Our target is the Mu-like prophage protein gp37, from Neisseriaceae.

Target sequence: MKPNLLMILPILKNRLAEMPEIAHVQGVQELAQLTGEREIQPLDGTVYVVFDGSQPLTSSNSRLKQKKKRLSFSVILAKQFYGAEDVPHEDEAVGELLYAICAKLQGWQPVNDKKLPITTQPFDEVQALEPIYFDNFALYPLRFETEILSNYSGD

Starting minibinder: MTEERKLIVALLIMVAAARADLRSEDGTGYYYRDEIIERAEDIFDNELDSMSDEEFKEFVEEFLNLL

Predicted starting complex, target first:
Amino acid sequence: MKPNLLMILPILKNRLAEMPEIAHVQGVQELAQLTGEREIQPLDGTVYVVFDGSQPLTSSNSRLKQKKKRLSFSVILAKQFYGAEDVPHEDEAVGELLYAICAKLQGWQPVNDKKLPITTQPFDEVQALEPIYFDNFALYPLRFETEILSNYSGD
Amino acid sequence: MTEERKLIVALLIMVAAARADLRSEDGTGYYYRDEIIERAEDIFDNELDSMSDEEFKEFVEEFLNLL
Repeated sequence: MKPNLLMILPILKNRLAEMPEIAHVQGVQELAQLTGEREIQPLDGTVYVVFDGSQPLTSSNSRLKQKKKRLSFSVILAKQFYGAEDVPHEDEAVGELLYAICAKLQGWQPVNDKKLPITTQPFDEVQALEPIYFDNFALYPLRFETEILSNYSGD
Repeated sequence: MTEERKLIVALLIMVAAARADLRSEDGTGYYYRDEIIERAEDIFDNELDSMSDEEFKEFVEEFLNLL
């Protein structure tokens, strides 16, 4: 199997999909296809996963074709609210789901099909952007980081 | 227009902002992300009702390619 900076994203999606509280898990790159399909995907209670980018870290031996990289992933909960009595920033059910997502991912180290780690560090929660509230829905972003060692020697 | 279009555009804005937050190099990356966000906000406010499904899909694809 060839190295792939995006190989963690499907594994993260599957990890979140194990949670029965999450209705759907989708990548952001798929949004254009979803808007054009005949069946409307439910957006309420959907978690969107995003690879936010990588940052190369300092290497102690540049003669090796290797680089440590910090990877960042956003996990964004979308929730719809259906009335004047809904208060998005005070919704305890949303708060419990956000906590459950953090509990599912904090300290988790993704593995390949052979149960071998594909990162050098487990997922660790970091500061995310603030929630965005609209009249009838809200987005609650979470962000996690991990670290990989990229080996450019290739086989 | 559905609430789904609004949610999708809001999500695209949030992703653009998250990527800009992670990377800063000479400040130029922030400027490009701001322009993308401003464009998406204008569409969110003014164009969603008039867009066909195909036009909206093309916008989403273009936005994702610019991220």

Every structure and every effect on binding that I describe is computed, not measured.

We begin with L7F/L11V/S24P, all in the binder's first helix. L7 rests on target F137 and L139, L11 on target L31, Y48, I76 and L139, and S24 has no lasting contact. The result is neither a better nor a poorer predicted binder, so the starting design remains the current lead. F7 reaches target Y48 and A78 but leaves L139, while the smaller V11 loses target I76. Gains and losses may cancel.

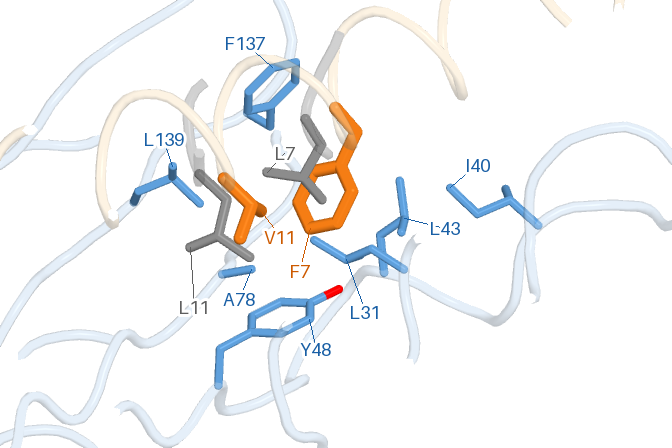
L7F and L11V near target Y48, F137 and L139, with old side chains in gray, new ones in orange and target residues in blue. Throughout, dashed lines are the polar contacts of just the one model drawn; the description keeps to bonds found in a majority of the models.

Next is I8F/E61Y. Binder I8 touches target L31, and E61, in the third helix, touches target A32. This design is a poorer predicted binder, and we set it aside. It has no reliable placement on the target, so I can only suggest that one or both rings crowd that stretch of target helix.

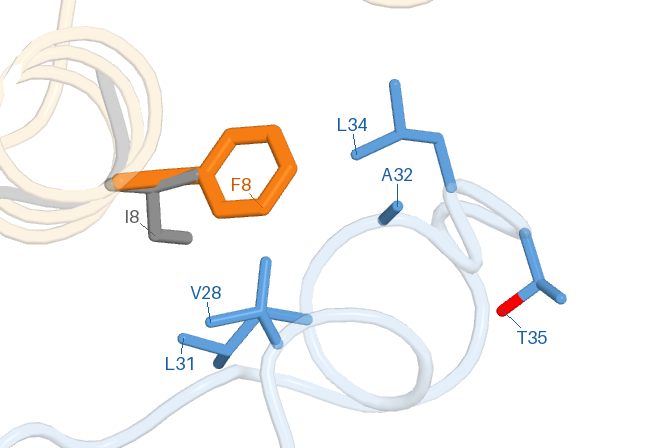
I8F beside target V28, L31, A32 and L34.

Now take L7Y/R19K. Binder L7 again starts against target F137 and L139, while R19 lies on target D52 and hydrogen-bonds to the backbone of F51. We get a better predicted binder, which becomes the current lead. Y7 sits against target P42, Y48, A78 and F137 and hydrogen-bonds to Y48. K19 keeps the arginine's contacts, so the tyrosine is the likelier contributor, though the mutations arrive together.

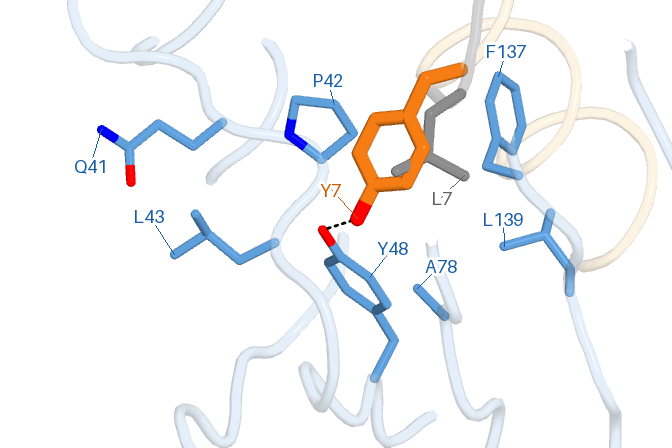
L7Y among target P42, Y48, A78 and F137.

Y7F/K57S removes the hydroxyl from the ring that bonds to target Y48, and shortens a third-helix lysine that grazes target A32 and T35. As a predicted binder it is level with the current lead, which stays. F7 loses the hydrogen bond but picks up target L43 and L139, and S57 hydrogen-bonds to target T35. The ring may matter more than its hydroxyl, unless the serine is compensating.

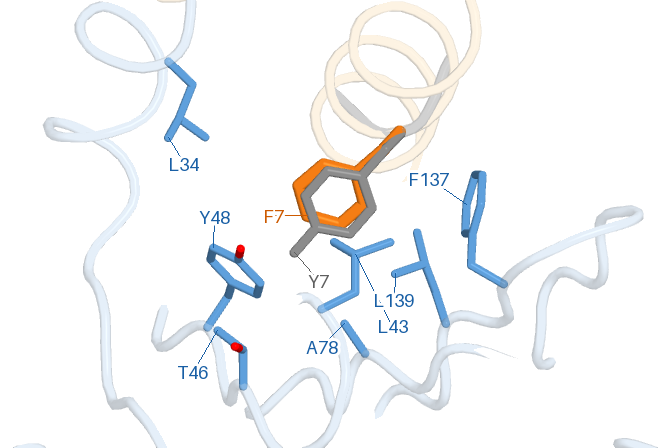
Y7F with target L43, Y48, F137 and L139.

In A10D/E61Y, the binder alanine sits against target F134 and the glutamate just brushes target A32. This is a far poorer predicted binder than the current lead, and no dependable complex emerges. Burying a carboxylate against an aromatic surface is probably costly. But E61Y appeared in an earlier setback too, so the aspartate cannot take all the blame.

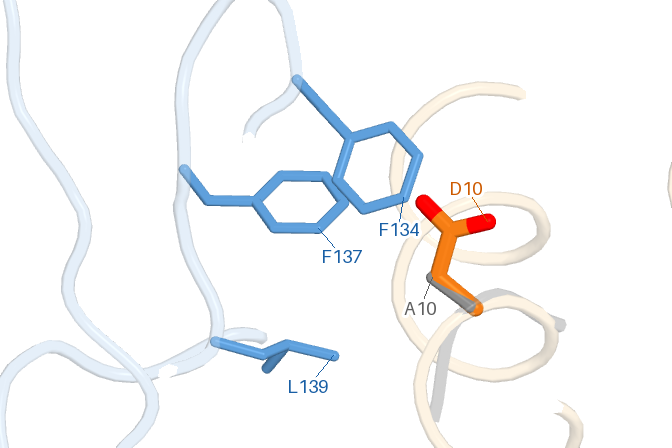
A10D near target F134, F137 and L139, with the variant laid onto the earlier design's pose.

A10Y/M14N changes that same alanine beside target F134, along with a methionine nestled among target I76, I132, L139 and P141. Here we have a much poorer predicted binder, with no trustworthy position on the target, and the current lead stands. A short, polar asparagine would plausibly leave the methionine's hydrophobic site underfilled, and tyrosine may be too bulky at position 10.

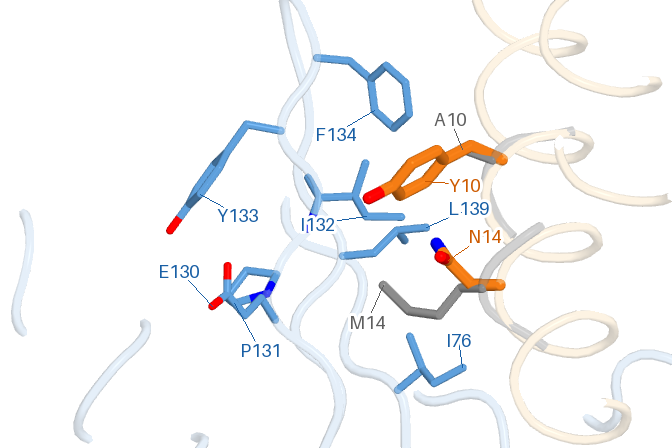
M14N and A10Y near target I76, I132, F134 and L139, overlaid on the earlier design's pose.

K19D/F56T/L64E touches two binder helices. K19 meets target D52 and the F51 backbone, F56 rests on target T35, and L64 on target V28, Q29 and A32. Together they make a far poorer predicted binder, which we drop. The docking is too uncertain to read, but I would suspect repulsion between D19 and target D52, lost hydrophobic packing from the third helix, or both.

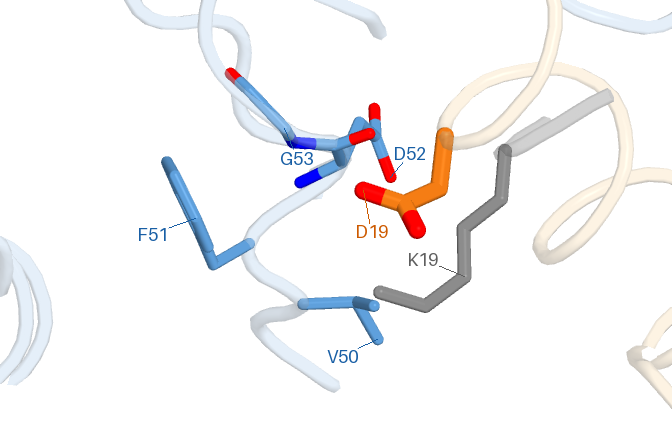
K19D beside target V50, F51 and D52.

Consider R5K/L22F. Binder R5 has no regular partner on the target, whereas L22 lies over target D52, G53 and S72. Out comes a better predicted binder, and it takes over as the current lead. F22 keeps those contacts and extends to target S54 and Q55, and binder E25 gains a salt bridge with target R70. Since K5 still makes no steady contact, the likely explanation is the broad ring covering more of the target's strands.

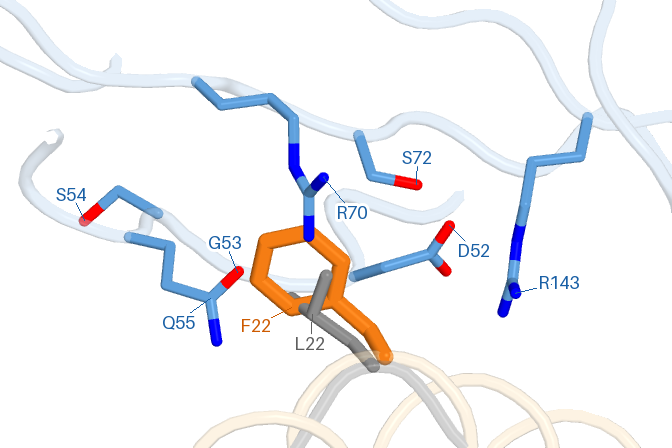
L22F over target D52, G53, S54, Q55 and S72.

E3D/F22I replaces that ring, which spans target D52 through Q55 and S72, and shortens a glutamate that skims target F137. It is about as good a predicted binder as the current lead, which we keep. I22 loses only target S54 from that patch, and D3 touches target F137 but approaches the like charge of D135. So position 22 apparently need not be aromatic.

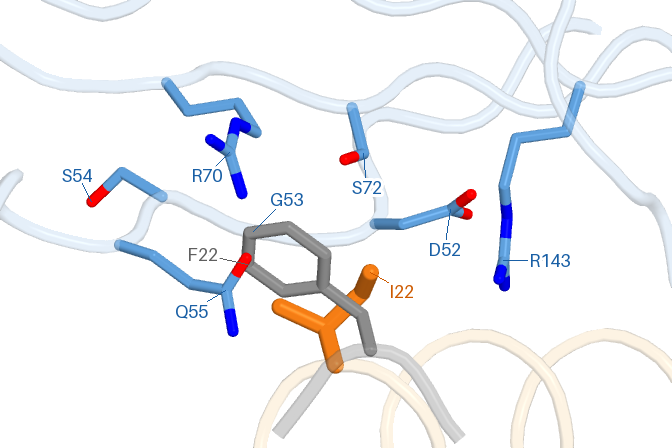
F22I over target D52, G53, S54, Q55 and S72.

We turn to K6E/K19R. Binder K6 forms a salt bridge with target D135, and K19 contacts target D52 and the F51 backbone. The pair gives a poorer predicted binder and is not carried forward. R19 reproduces the lysine's contacts, but E6 loses the bridge and only grazes target F137. The binder's M14 also loses target P131, and its E25 loses R70. Charge reversal near target D135 is the likelier cause, although arginine may be subtly less suitable at 19.

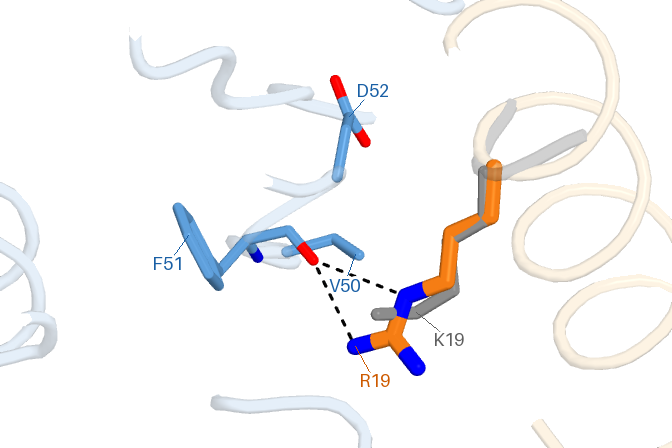
K19R next to target V50, F51 and D52.

In K6R/L11K/A17R, binder K6 is that partner of target D135, L11 sits among target L31, Y48, I76 and L139, and A17 lightly touches target L129. This is a much poorer predicted binder, so the current lead holds. Without a credible complex we must infer the reason. Position 11 accepted valine in our first design, but lysine would put a charge into a largely hydrophobic site. Either arginine could add to the trouble.

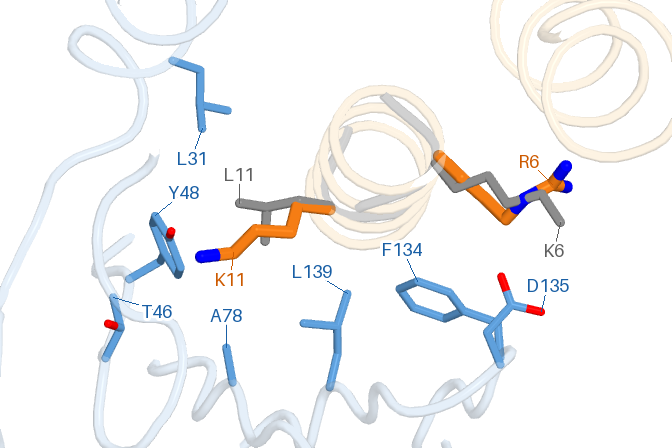
L11K and K6R near target L31, Y48, D135 and L139, with the variant placed on the earlier design's pose.

A18G/E25K alters the binder's links to two target arginines: A18 hydrogen-bonds through its backbone to R143, and E25 pairs with R70. We find an essentially equivalent predicted binder and stay with the current lead. Glycine preserves the backbone bond, which needs no side chain. K25 gives up the salt bridge and comes near the positive target R143, suggesting that charge at this binder position counts for little.

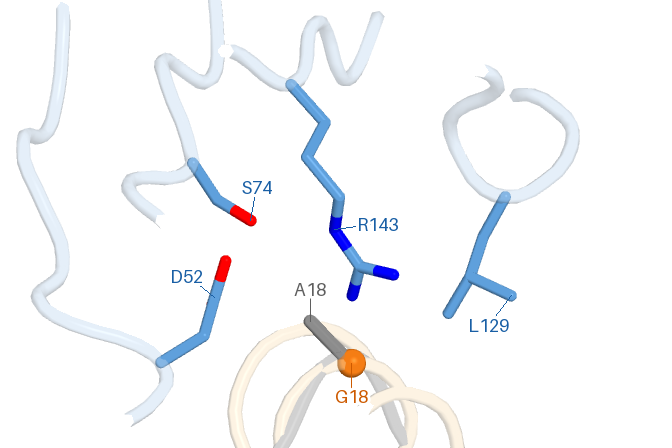
A18G near target L129 and R143.

Now E4R/D34K. Binder E4 leans on target I40, and D34, in the second helix, has no stable target contact. This one is a better predicted binder and becomes the current lead. R4 forms a salt bridge with target E39, hydrogen-bonds to the backbone of target L34 and touches L43. Binder Y7 gains a hydrogen bond to the target L43 backbone, and binder I8 reaches target L34, while the E25 bridge disappears. A long, positive side chain seems to suit this loop, though K34 could help indirectly.

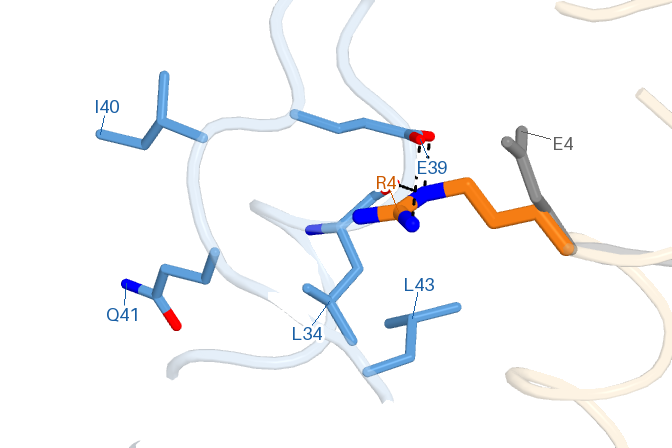
E4R with target L34, E39, I40 and L43.

A10L/D21Y/R23Y changes three residues of the first helix. A10 touches target F134, D21 lies on target L129 and forms a salt bridge with R143, and R23 brushes target S54. The combination yields a better predicted binder, and it is now the current lead. L10 adds target I132, Y21 lies against target L129 and R143, and Y23 only skims target D52 to S54. Binder R4 gains a hydrogen bond to the target Q41 backbone. Added packing may outweigh the salt bridges lost at binder positions 6 and 21, but no single mutation can be credited.

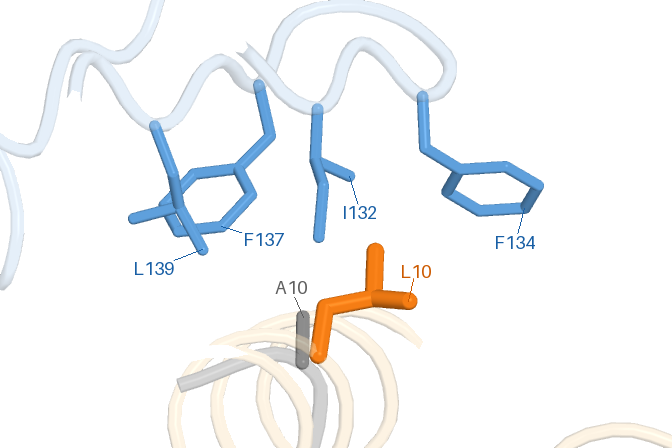
A10L against target I132, F134, F137 and L139.

With R33F/A40L we change two second-helix residues, neither in steady contact with the target. It is no better or poorer a predicted binder, and the current lead is retained. The new side chains also stay off the interface, which probably explains why little changes despite small contact shifts along the first helix.

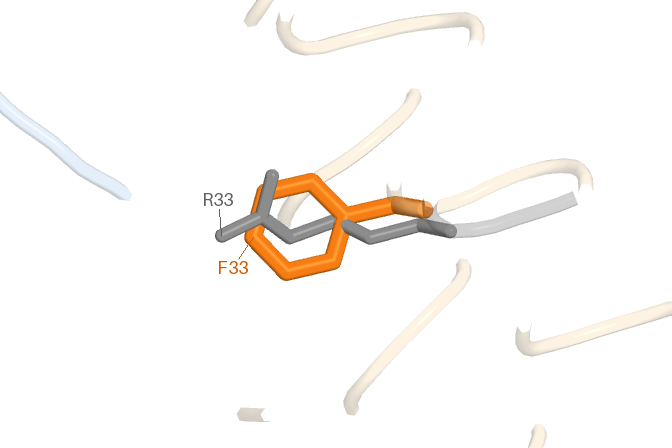
R33F, with no target residue close enough to be drawn.

Then comes R4G/Y7I/K19I. Binder R4 hydrogen-bonds to the backbones of target L34 and Q41, Y7 sits among target L43, Q80, F134 and F137, and K19 lies on target V50 and D52 while bonding to the F51 backbone. What results is a far poorer predicted binder, which we discard. The binder shifts on the target: G4 just grazes target P42, I7 touches only P42 and F137, and I19 only D52. These hydrogen bonds vanish, as does the one from binder A18 to target R143. The helix has probably lost anchors at both ends.

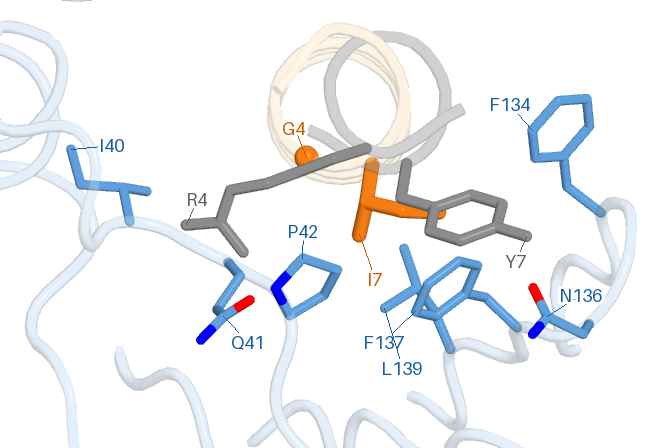
Y7I and R4G near target I40, Q41, P42 and F137.

R4Q/F22W replaces the arginine bonded to the target L34 and Q41 backbones, and the phenylalanine covering target D52 through Q55 and S72. Compared with the current lead, this is a poorer predicted binder. Q4 makes only glancing contacts around target I40 to L43, without those hydrogen bonds. W22 reaches target R70 and E145 but leaves S54. Losing the arginine's hold is a plausible cause, though the larger ring may also fit less well.

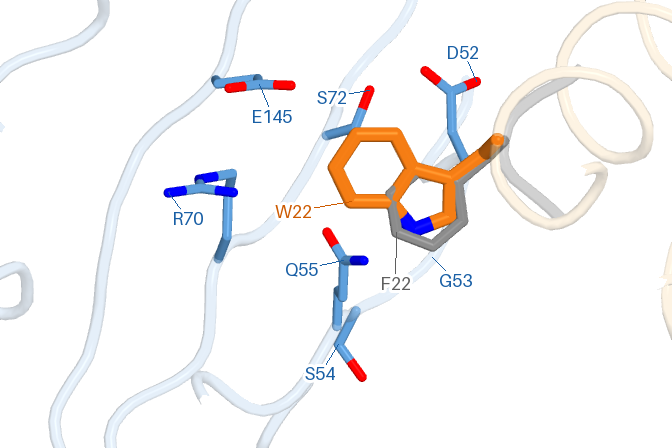
F22W near target D52, Q55, R70, S72 and E145.

The best design overall is therefore the one carrying E4R/R5K/L7Y/A10L/R19K/D21Y/L22F/R23Y/D34K. It is a far better predicted binder than our starting point, with a confidently modelled interface.

Its sequence: MTERKKYIVLLLIMVAAAKAYFYSEDGTGYYYRKEIIERAEDIFDNELDSMSDEEFKEFVEEFLNLL

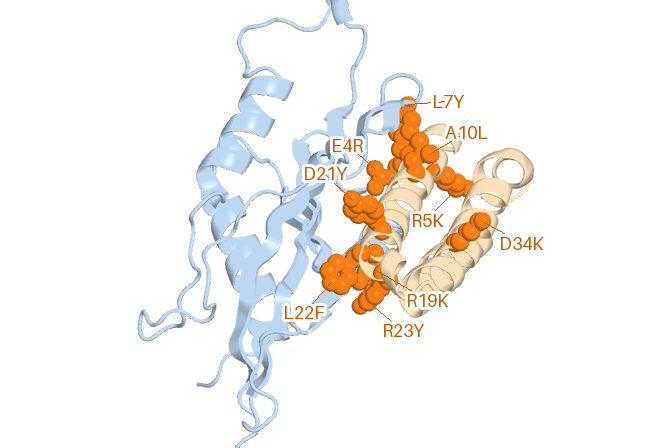
The whole final complex, with the target in pale blue, the binder in pale orange and side chains that differ from the start as orange spheres.

So what does this target want? With the caveat that mutations came in groups, the predictions favor a long binder helix with a hydrophobic middle and anchors at both ends. That middle has an aromatic ring at 7, beside target F137, leucine at 10 against target I132 and F134, a nonpolar side chain at 11 by target Y48 and L139, and methionine at 14 among target I76, I132 and P141.

At one end, they favor arginine at binder position 4, reaching target backbone at L34 and Q41. At the other, they favor lysine at 19 by target F51 and D52, and phenylalanine or isoleucine at 22. Tyrosine fits at 21 against target R143, which also bonds to the binder backbone at 18. The third helix supplies nonpolar support from positions 56, 60 and 64 against target L31, A32 and T35.

The predictions argue against charged or small polar residues in the hydrophobic middle, acids at binder positions 6 and 19 near target D135 and D52, and shortening the arginine at 4. Extra rings at 8 or 61 are suspect too, while second-helix changes at 33 and 40 appear to offer little.